# Side-chain changes in a minibinder for a LytTR domain

The surface this binder covers is a face of β-strands, with adjoining loops and a short stretch of helix, where aromatic side chains lie among charged and polar ones. It belongs to a LytTR family DNA-binding domain-containing protein from Lactobacillaceae. The binder has 85 residues and meets it mainly through helix 2, the loop before it, and helix 3. All structures and binding effects described here are computed, not measured.

Target sequence: MVQIDQIIAIEVFENELTIYTHEKIYRLRGQLKKMTERINDGNFVQISKNTVINLNHLDSLETAFSGNMTAFLTDDLKFSVSRKYLTELKGQLGM

Starting binder: MPDMTLEEALEEAMRLYAEWAAAGGNADDPDEDEAIFQAVARVAHKHLSLEDRQIFRSFLIDNRGLFAAGRDDELRARFEELLAQ

Backbone model:
């Protein structure tokens, strides 16, 4: 069982979850919403339709094309933050 | 099983963005912008190895505006520079 604090980000495509951790990348069947509910941790914030990140692993946010942002995480991981999810993310960060 | 090269994924991404633009795609509309980005990301997930997928995602993120603007020659040049590293 993966320790929640080791999870950097979770991505889904067609019911395949990819869970990014420092040590390895896990792949399993599932839905992002159900996985997020199971984790039940306020540091996990959705940043796009298919991606949730762990704020404990967020290094920085930078402006990007057309009002989107890029989230830079630990282990040189980066993901696009969709404009539709920026308000929620900024709220969780106290911005 | 991966069935595309990075170069093939780049060409497919440019093709998808061109179709989107021809159909009236508007990057200023958040739903339309996210829809095309995710469609391209889905191609990478479906057809690339895990390693190539990470490379392609970074390139897509870094050059999103060039894709939306149809700057195919510039995209190809930047992609060649990336692969030469």
């Amino acid at each position: 069982m993966v320790q929640i604090d080791q999870i950097i980000a979770i991505e889904v495509f067609e019911n395949e979850l990819t869970i990014y951790t420092h040590e390895k990348i896990y792949r399993l069947r599932g839905q992002l919403k159900k996985m997020t509910e199971r984790i039940n941790d306020g540091n996990f914030v959705q940043i796009s339709k298919n991606t949730v990140i762990n704020l404990n692993h967020l290094d920085s946010l930078e402006t990007a094309f057309s009002g989107n942002m890029t989230a830079f995480l630990t282990d040189d991981l980066k993901f696009s933050v969709s404009r539709k999810y920026l308000t929620e993310l900024k709220g969780q960060l106290g911005m | 099983m991966p069935d595309m090269t990075l170069e093939e994924a780049l060409e497919e991404a440019m093709r998808l963005y061109a179709e989107w633009a021809a159909a009236g795609g508007n990057a200023d509309d958040p739903d339309e912008d996210e829809a095309i980005f995710q469609a391209v990301a889905r191609v990478a997930h479906k057809h690339l190895s895990l390693e190539d997928r990470q490379i392609f995602r970074s390139f897509l993120i870094d050059n999103r505006g060039l894709f939306a603007a149809g700057r195919d020659d510039e995209l190809r040049a930047r992609f060649e520079e990336l692969l030469a590293q």

Each step is compared with the baseline, the best design up to that point.

## Step 1: L50->I

Binder L50, in helix 3, packs against target I25. What happens when isoleucine, its isomer, takes over?

Prediction: The variant outperforms the starting design in silico and becomes the baseline. I50 keeps the I25 contact, and binder R42 now rests against target E14. Isoleucine may fit this hydrophobic spot more snugly, though the contacts do not settle the reason.

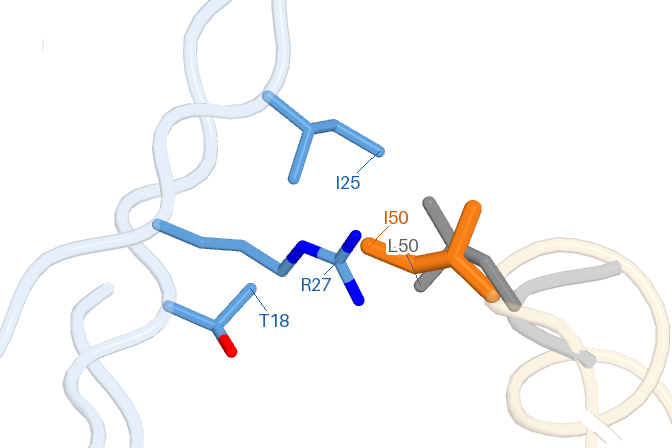
L50->I beside target T18, I25 and R27, with the old side chain gray, the new one orange and target residues blue. In every panel, a dashed line is a polar contact in that particular model; the text counts only contacts that most of the models share.

## Step 2: D28->E + F37->H

The backbone of binder loop residue D28 hydrogen-bonds to target R83, while F37 in helix 2 lies against target S80. How does a longer acid fare together with a more polar ring?

Prediction: In silico the pair outperforms the baseline, and both changes are carried forward. Both contacts persist. Binder E34 gains a hydrogen bond to the backbone of target K49, and binder Q54 one to target Y20, while R42 leaves target E14. The added bonds may help, but neither change can be credited alone.

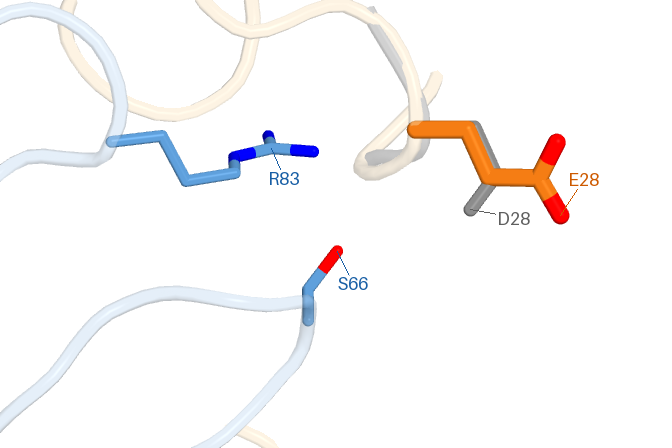
D28->E with target S66 and R83.

## Step 3: R57->P

Binder R57, in helix 3, forms a salt bridge with target E11, hydrogen-bonds to Y20 and the K78 backbone, and packs against F79. What does proline do here?

Prediction: This design underperforms drastically in silico and is discarded. The model cannot place the binder with confidence. Proline offers none of arginine's polar bonds and probably distorts the helix too.

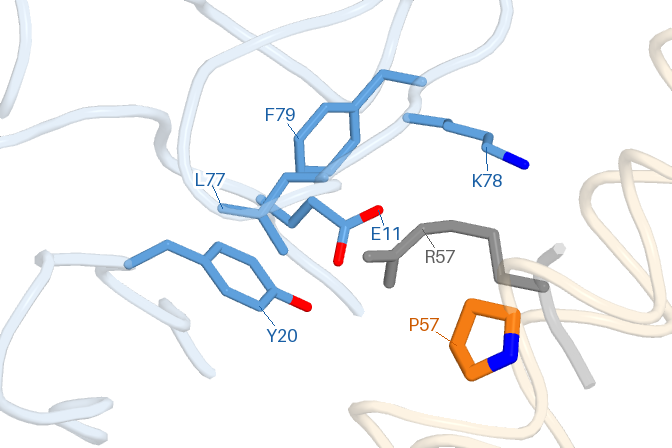
R57->P among target E11, Y20, L77, K78 and F79.

## Step 4: R57->F

Two of binder R57's partners, target Y20 and F79, are aromatic. How does phenylalanine compare?

Prediction: It underperforms the baseline by a wide margin in silico, so R57 stays. F57 touches target F13 instead of arginine's partners. Binder H37 also loses target S80, and Q54 its bond to target Y20. Since phenylalanine is compatible with a helix, the likely loss in both variants is arginine's charge and hydrogen bonding.

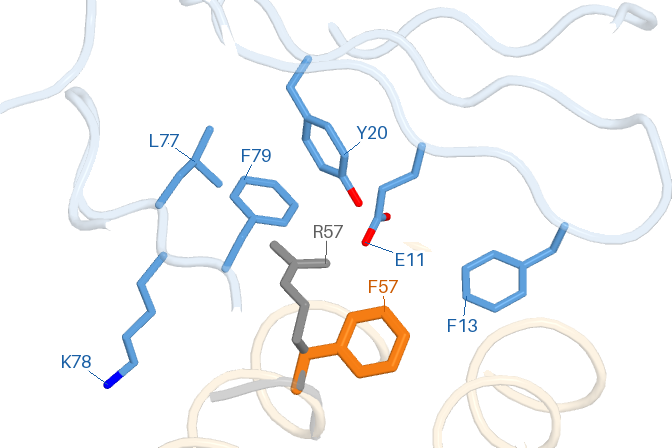
R57->F among target E11, F13, Y20, L77, K78 and F79.

## Step 5: E34->V

From helix 2, binder E34 hydrogen-bonds to target S82 and the K49 backbone. What follows from putting valine there?

Prediction: Valine underperforms severely in silico and is dropped. No reliable binding arrangement emerges. Its nonpolar side chain cannot accept hydrogen bonds, which this site appears to need.

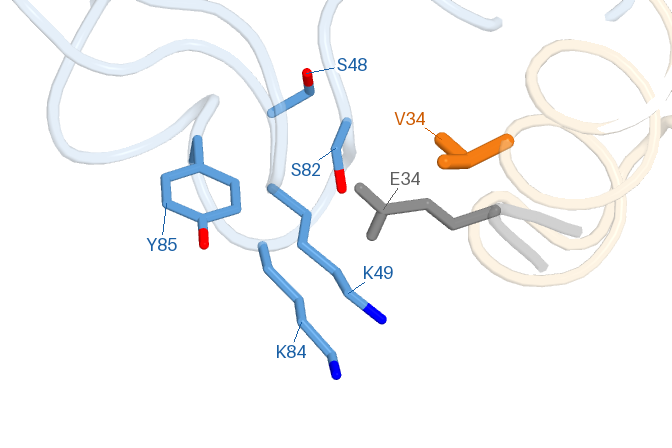
E34->V near target S48, K49, S82, K84 and Y85.

## Step 6: E34->D

Aspartate is one carbon shorter than binder E34, which reaches target K49 and S82. What is the effect of shortening it?

Prediction: The shorter acid outperforms glutamate in silico and joins the baseline. D34 keeps the S82 hydrogen bond and gives up the one to K49. Taken with valine, this suggests that S82 is the partner that matters, and a less flexible side chain may hold it at lower cost.

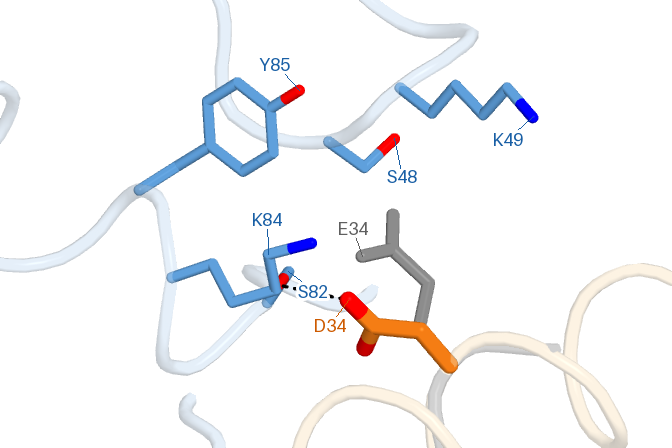
E34->D near target S48, K49, S82, K84 and Y85.

## Step 7: P30->H + R64->F

Binder P30, at the start of helix 2, packs against target R83 and K84. R64 in helix 3 lies on target F65 and hydrogen-bonds to S80. How do two aromatic replacements fare?

Prediction: Together they underperform in silico, and neither is kept. H30 bonds to target N68 and, through its backbone, R83, but F64 finds no lasting partner. Binder D29 and D31 gain contacts, while A27 loses its hold on target F65, S66 and R83. Either change could be responsible.

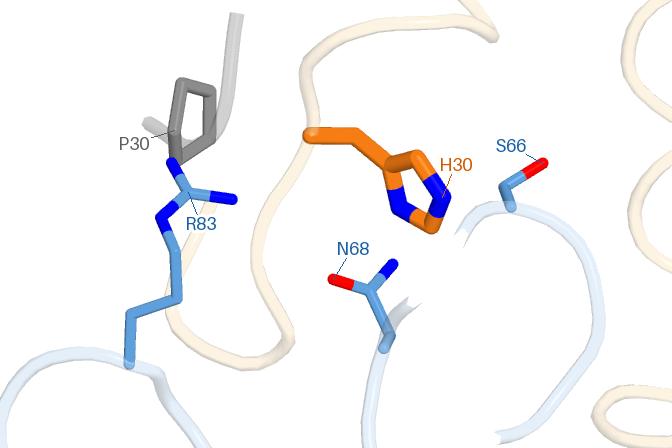
P30->H with target S66, N68 and R83, the old binder overlaid on the new pose.

## Step 8: D62->S

Binder D62, in helix 3, makes a salt bridge with target K78. What if it becomes a neutral serine?

Prediction: In silico, serine underperforms heavily, and D62 remains. S62 still hydrogen-bonds to K78, but the charge pairing is gone. Farther off, contacts rearrange, and binder A27 and E28 lose their backbone bonds to target R83. The salt bridge may help hold the whole binder in register.

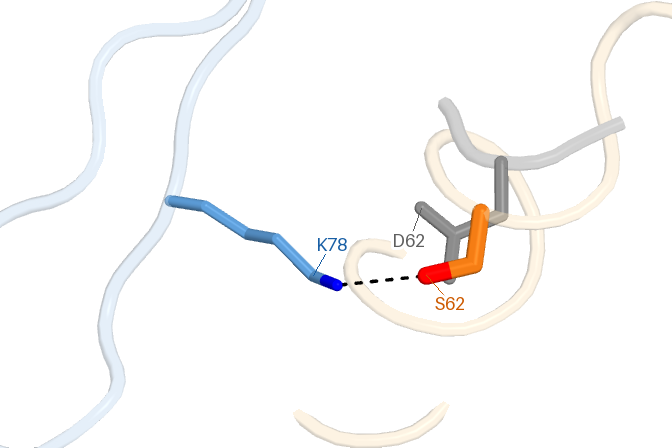
D62->S opposite target K78.

## Step 9: Q54->L

In the baseline, binder Q54 of helix 3 rests against target Y20. How does a hydrophobic side chain compare?

Prediction: Leucine runs about level with the baseline in silico and is not adopted. L54 packs on target Y20 and L77, but binder R57 loses its bond to the target K78 backbone. The gain and loss may cancel.

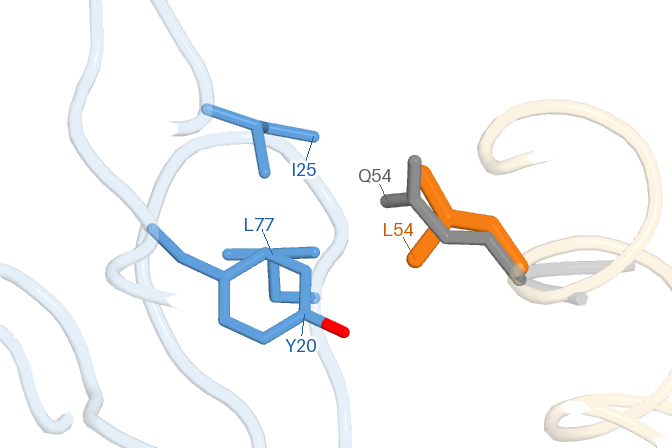
L54, from Q54->L, with target Y20, I25 and L77.

## Step 10: D33->G

Binder D33, in helix 2, hydrogen-bonds to target N68 and forms a salt bridge with R83. What comes of removing its side chain?

Prediction: The design underperforms sharply in silico, so D33 is retained. G33 makes no persistent contact. Despite new packing by binder D34 and R64, A27 loses target F65 and R83, and P30 loses K84. The acid probably positions R83 for the binder's loop, and glycine may also loosen the helix.

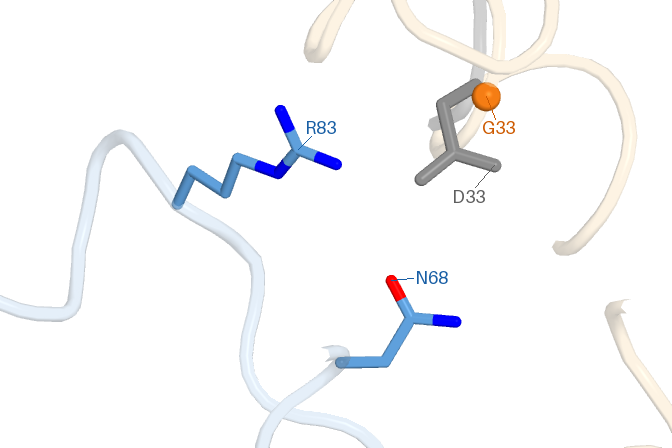
D33->G with target N68 and R83.

## Step 11: P30->D

Binder P30 sits against two basic residues, target R83 and K84. What does an acid do in its place?

Prediction: Aspartate greatly underperforms proline in silico and is set aside. The binder shifts, and D30 only grazes target N68. Binder D31 moves onto target S82 and R83, while A27 loses F65, S66 and R83. Proline's rigid ring seems to shape this corner in a way that complementary charge cannot replace.

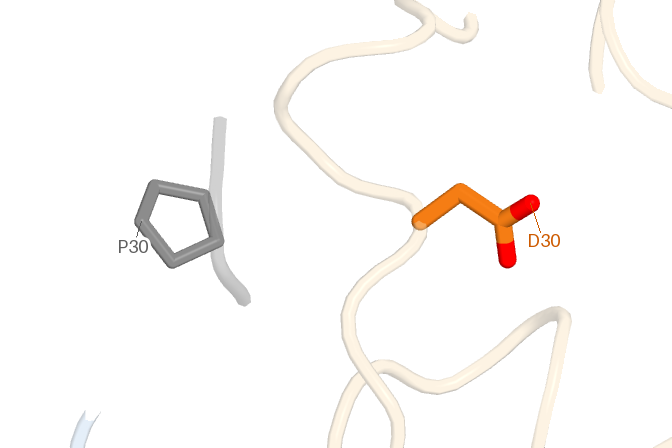
P30->D, with the old binder overlaid on the new pose and no target residue near enough to draw.

## Step 12: E28->G + P30->Y

Binder E28 bonds to target R83 through its backbone, and P30 packs against R83 and K84. How does glycine paired with tyrosine perform?

Prediction: The combination underperforms by a large margin in silico, leaving the baseline intact. Neither new residue keeps a stable contact. In the shifted pose, binder V40 meets target F13 and R53 pairs with E11, but A27 again loses its partners. This fits a need for P30, although glycine's share is unknown.

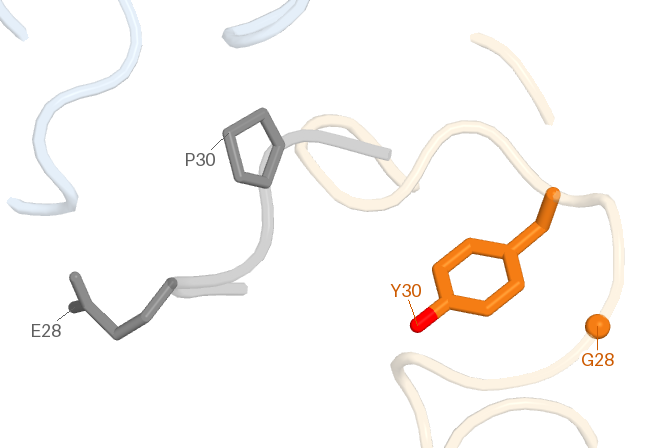
E28->G + P30->Y, with the old binder overlaid on the new pose and no target residue near enough to draw.

## Step 13: H37->M

Binder H37 packs against target S80 from helix 2. What difference does flexible methionine make?

Prediction: The two roughly tie in silico, and H37 stays. M37 only brushes S80, so close packing here appears to contribute little.

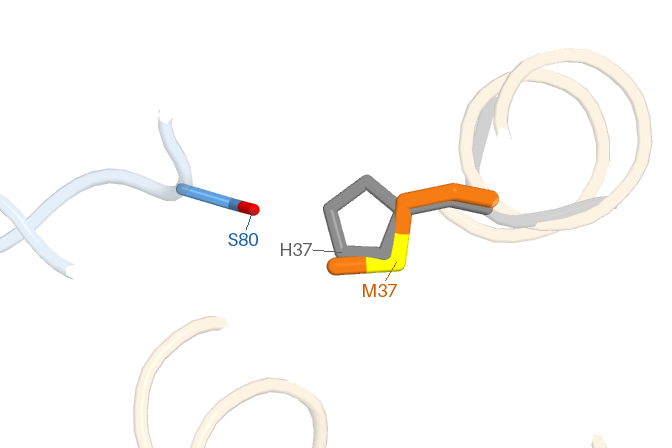
H37->M beside target S80.

## Step 14: D62->E

Binder D62 pairs with target K78. What happens with the same charge on a longer side chain?

Prediction: Glutamate underperforms in silico, though less than serine does, and is not kept. E62 preserves the salt bridge and adds packing on K78, so the contacts do not explain the decline. Both charge and short reach may matter.

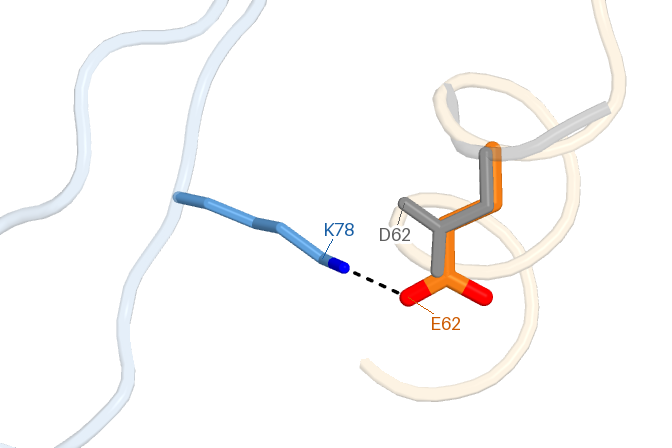
D62->E opposite target K78.

## Step 15: G65->Q

Binder G65, in helix 3, makes only glancing contact with target F65. What does adding a side chain do?

Prediction: In silico this variant underperforms badly, and glycine is retained. Q65 packs on the ring, but binder A27 and E28 lose their bonds to target R83, and P30 loses K84, as nearby contacts rearrange. The added bulk probably prevents the original close approach.

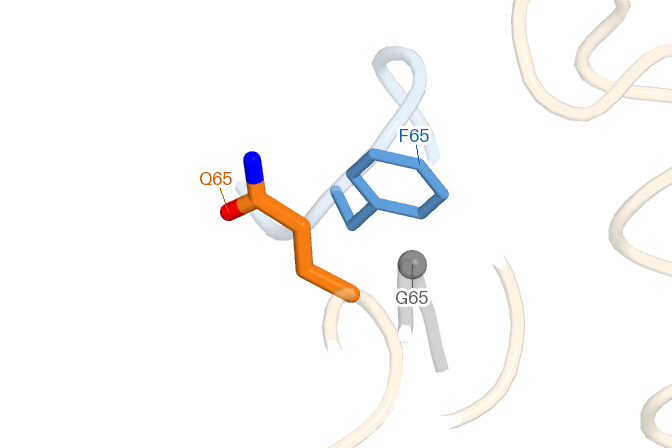
Binder G65->Q next to target F65.

## Step 16: D29->E + Q54->R

Binder loop residue D29 just brushes target R83, and Q54 rests on target Y20. How do two longer, charged side chains fare?

Prediction: They underperform steeply in silico, and both are dropped. The E29 backbone bonds to R83, while R54 trades Y20 for target L77 and the D75 backbone. Binder D31 gains contacts, but A27 loses target F65, S66 and R83. That loss may be the cause, though it cannot be assigned to either change.

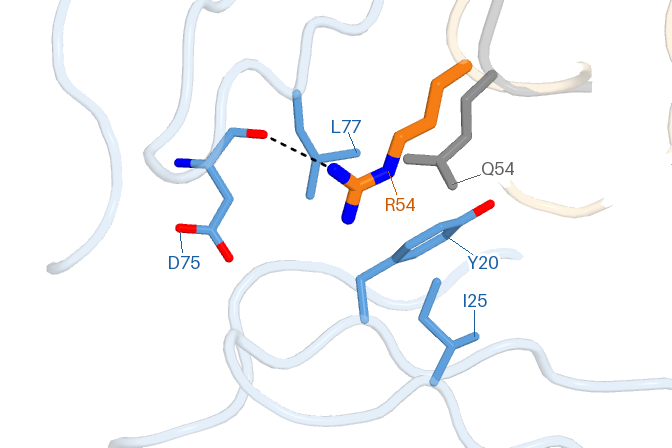
Q54->R with target Y20, I25, D75 and L77.

## Step 17: I61->L

Binder I61, in helix 3, nestles against target T70, K78, F79 and S80. How does leucine compare?

Prediction: Leucine underperforms isoleucine in silico, so I61 remains. L61 keeps the other partners but misses T70, and binder R57 loses its bond to the target K78 backbone. Isoleucine's branch near the backbone probably fits this patch better.

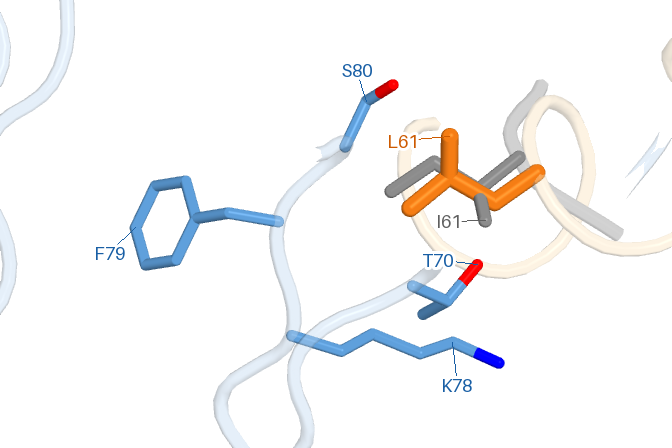
I61->L against target T70, K78, F79 and S80.

## The combined changes

The overall best design comes from step 6 and carries D28->E + E34->D + F37->H + L50->I. It far outperforms the starting binder in silico, and its interface is predicted with confidence.

Final binder: MPDMTLEEALEEAMRLYAEWAAAGGNAEDPDEDDAIHQAVARVAHKHLSIEDRQIFRSFLIDNRGLFAAGRDDELRARFEELLAQ

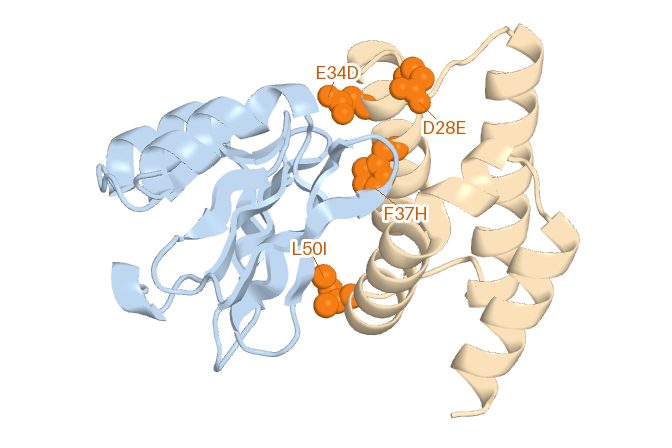
The whole final complex, with the target pale blue, the binder pale orange and side chains that differ from the start as orange spheres.

## What this target wants

Along the strands, the predictions favor arginine at binder 57 for target E11, Y20 and K78, isoleucine at 61 against T70 and K78 to S80, and aspartate at 62 for K78. Isoleucine is preferred to leucine at 50, beside target I25. Binder A41, R42 and H45 cover target F13, though none is tested. Position 37 tolerates methionine, and 54 leucine.

Around target R83, the predictions favor proline at binder 30, aspartate at 33 for N68 and R83, and aspartate at 34 for S82. These appear to support the loop in which binder A27 and E28 hydrogen-bond through their backbones.

The models argue against removing the charges at binder 33, 34, 57 or 62, replacing P30, or adding bulk at binder 65. A new local contact is seldom an advantage in these predictions, and never is when binder A27 loses its hold on target R83.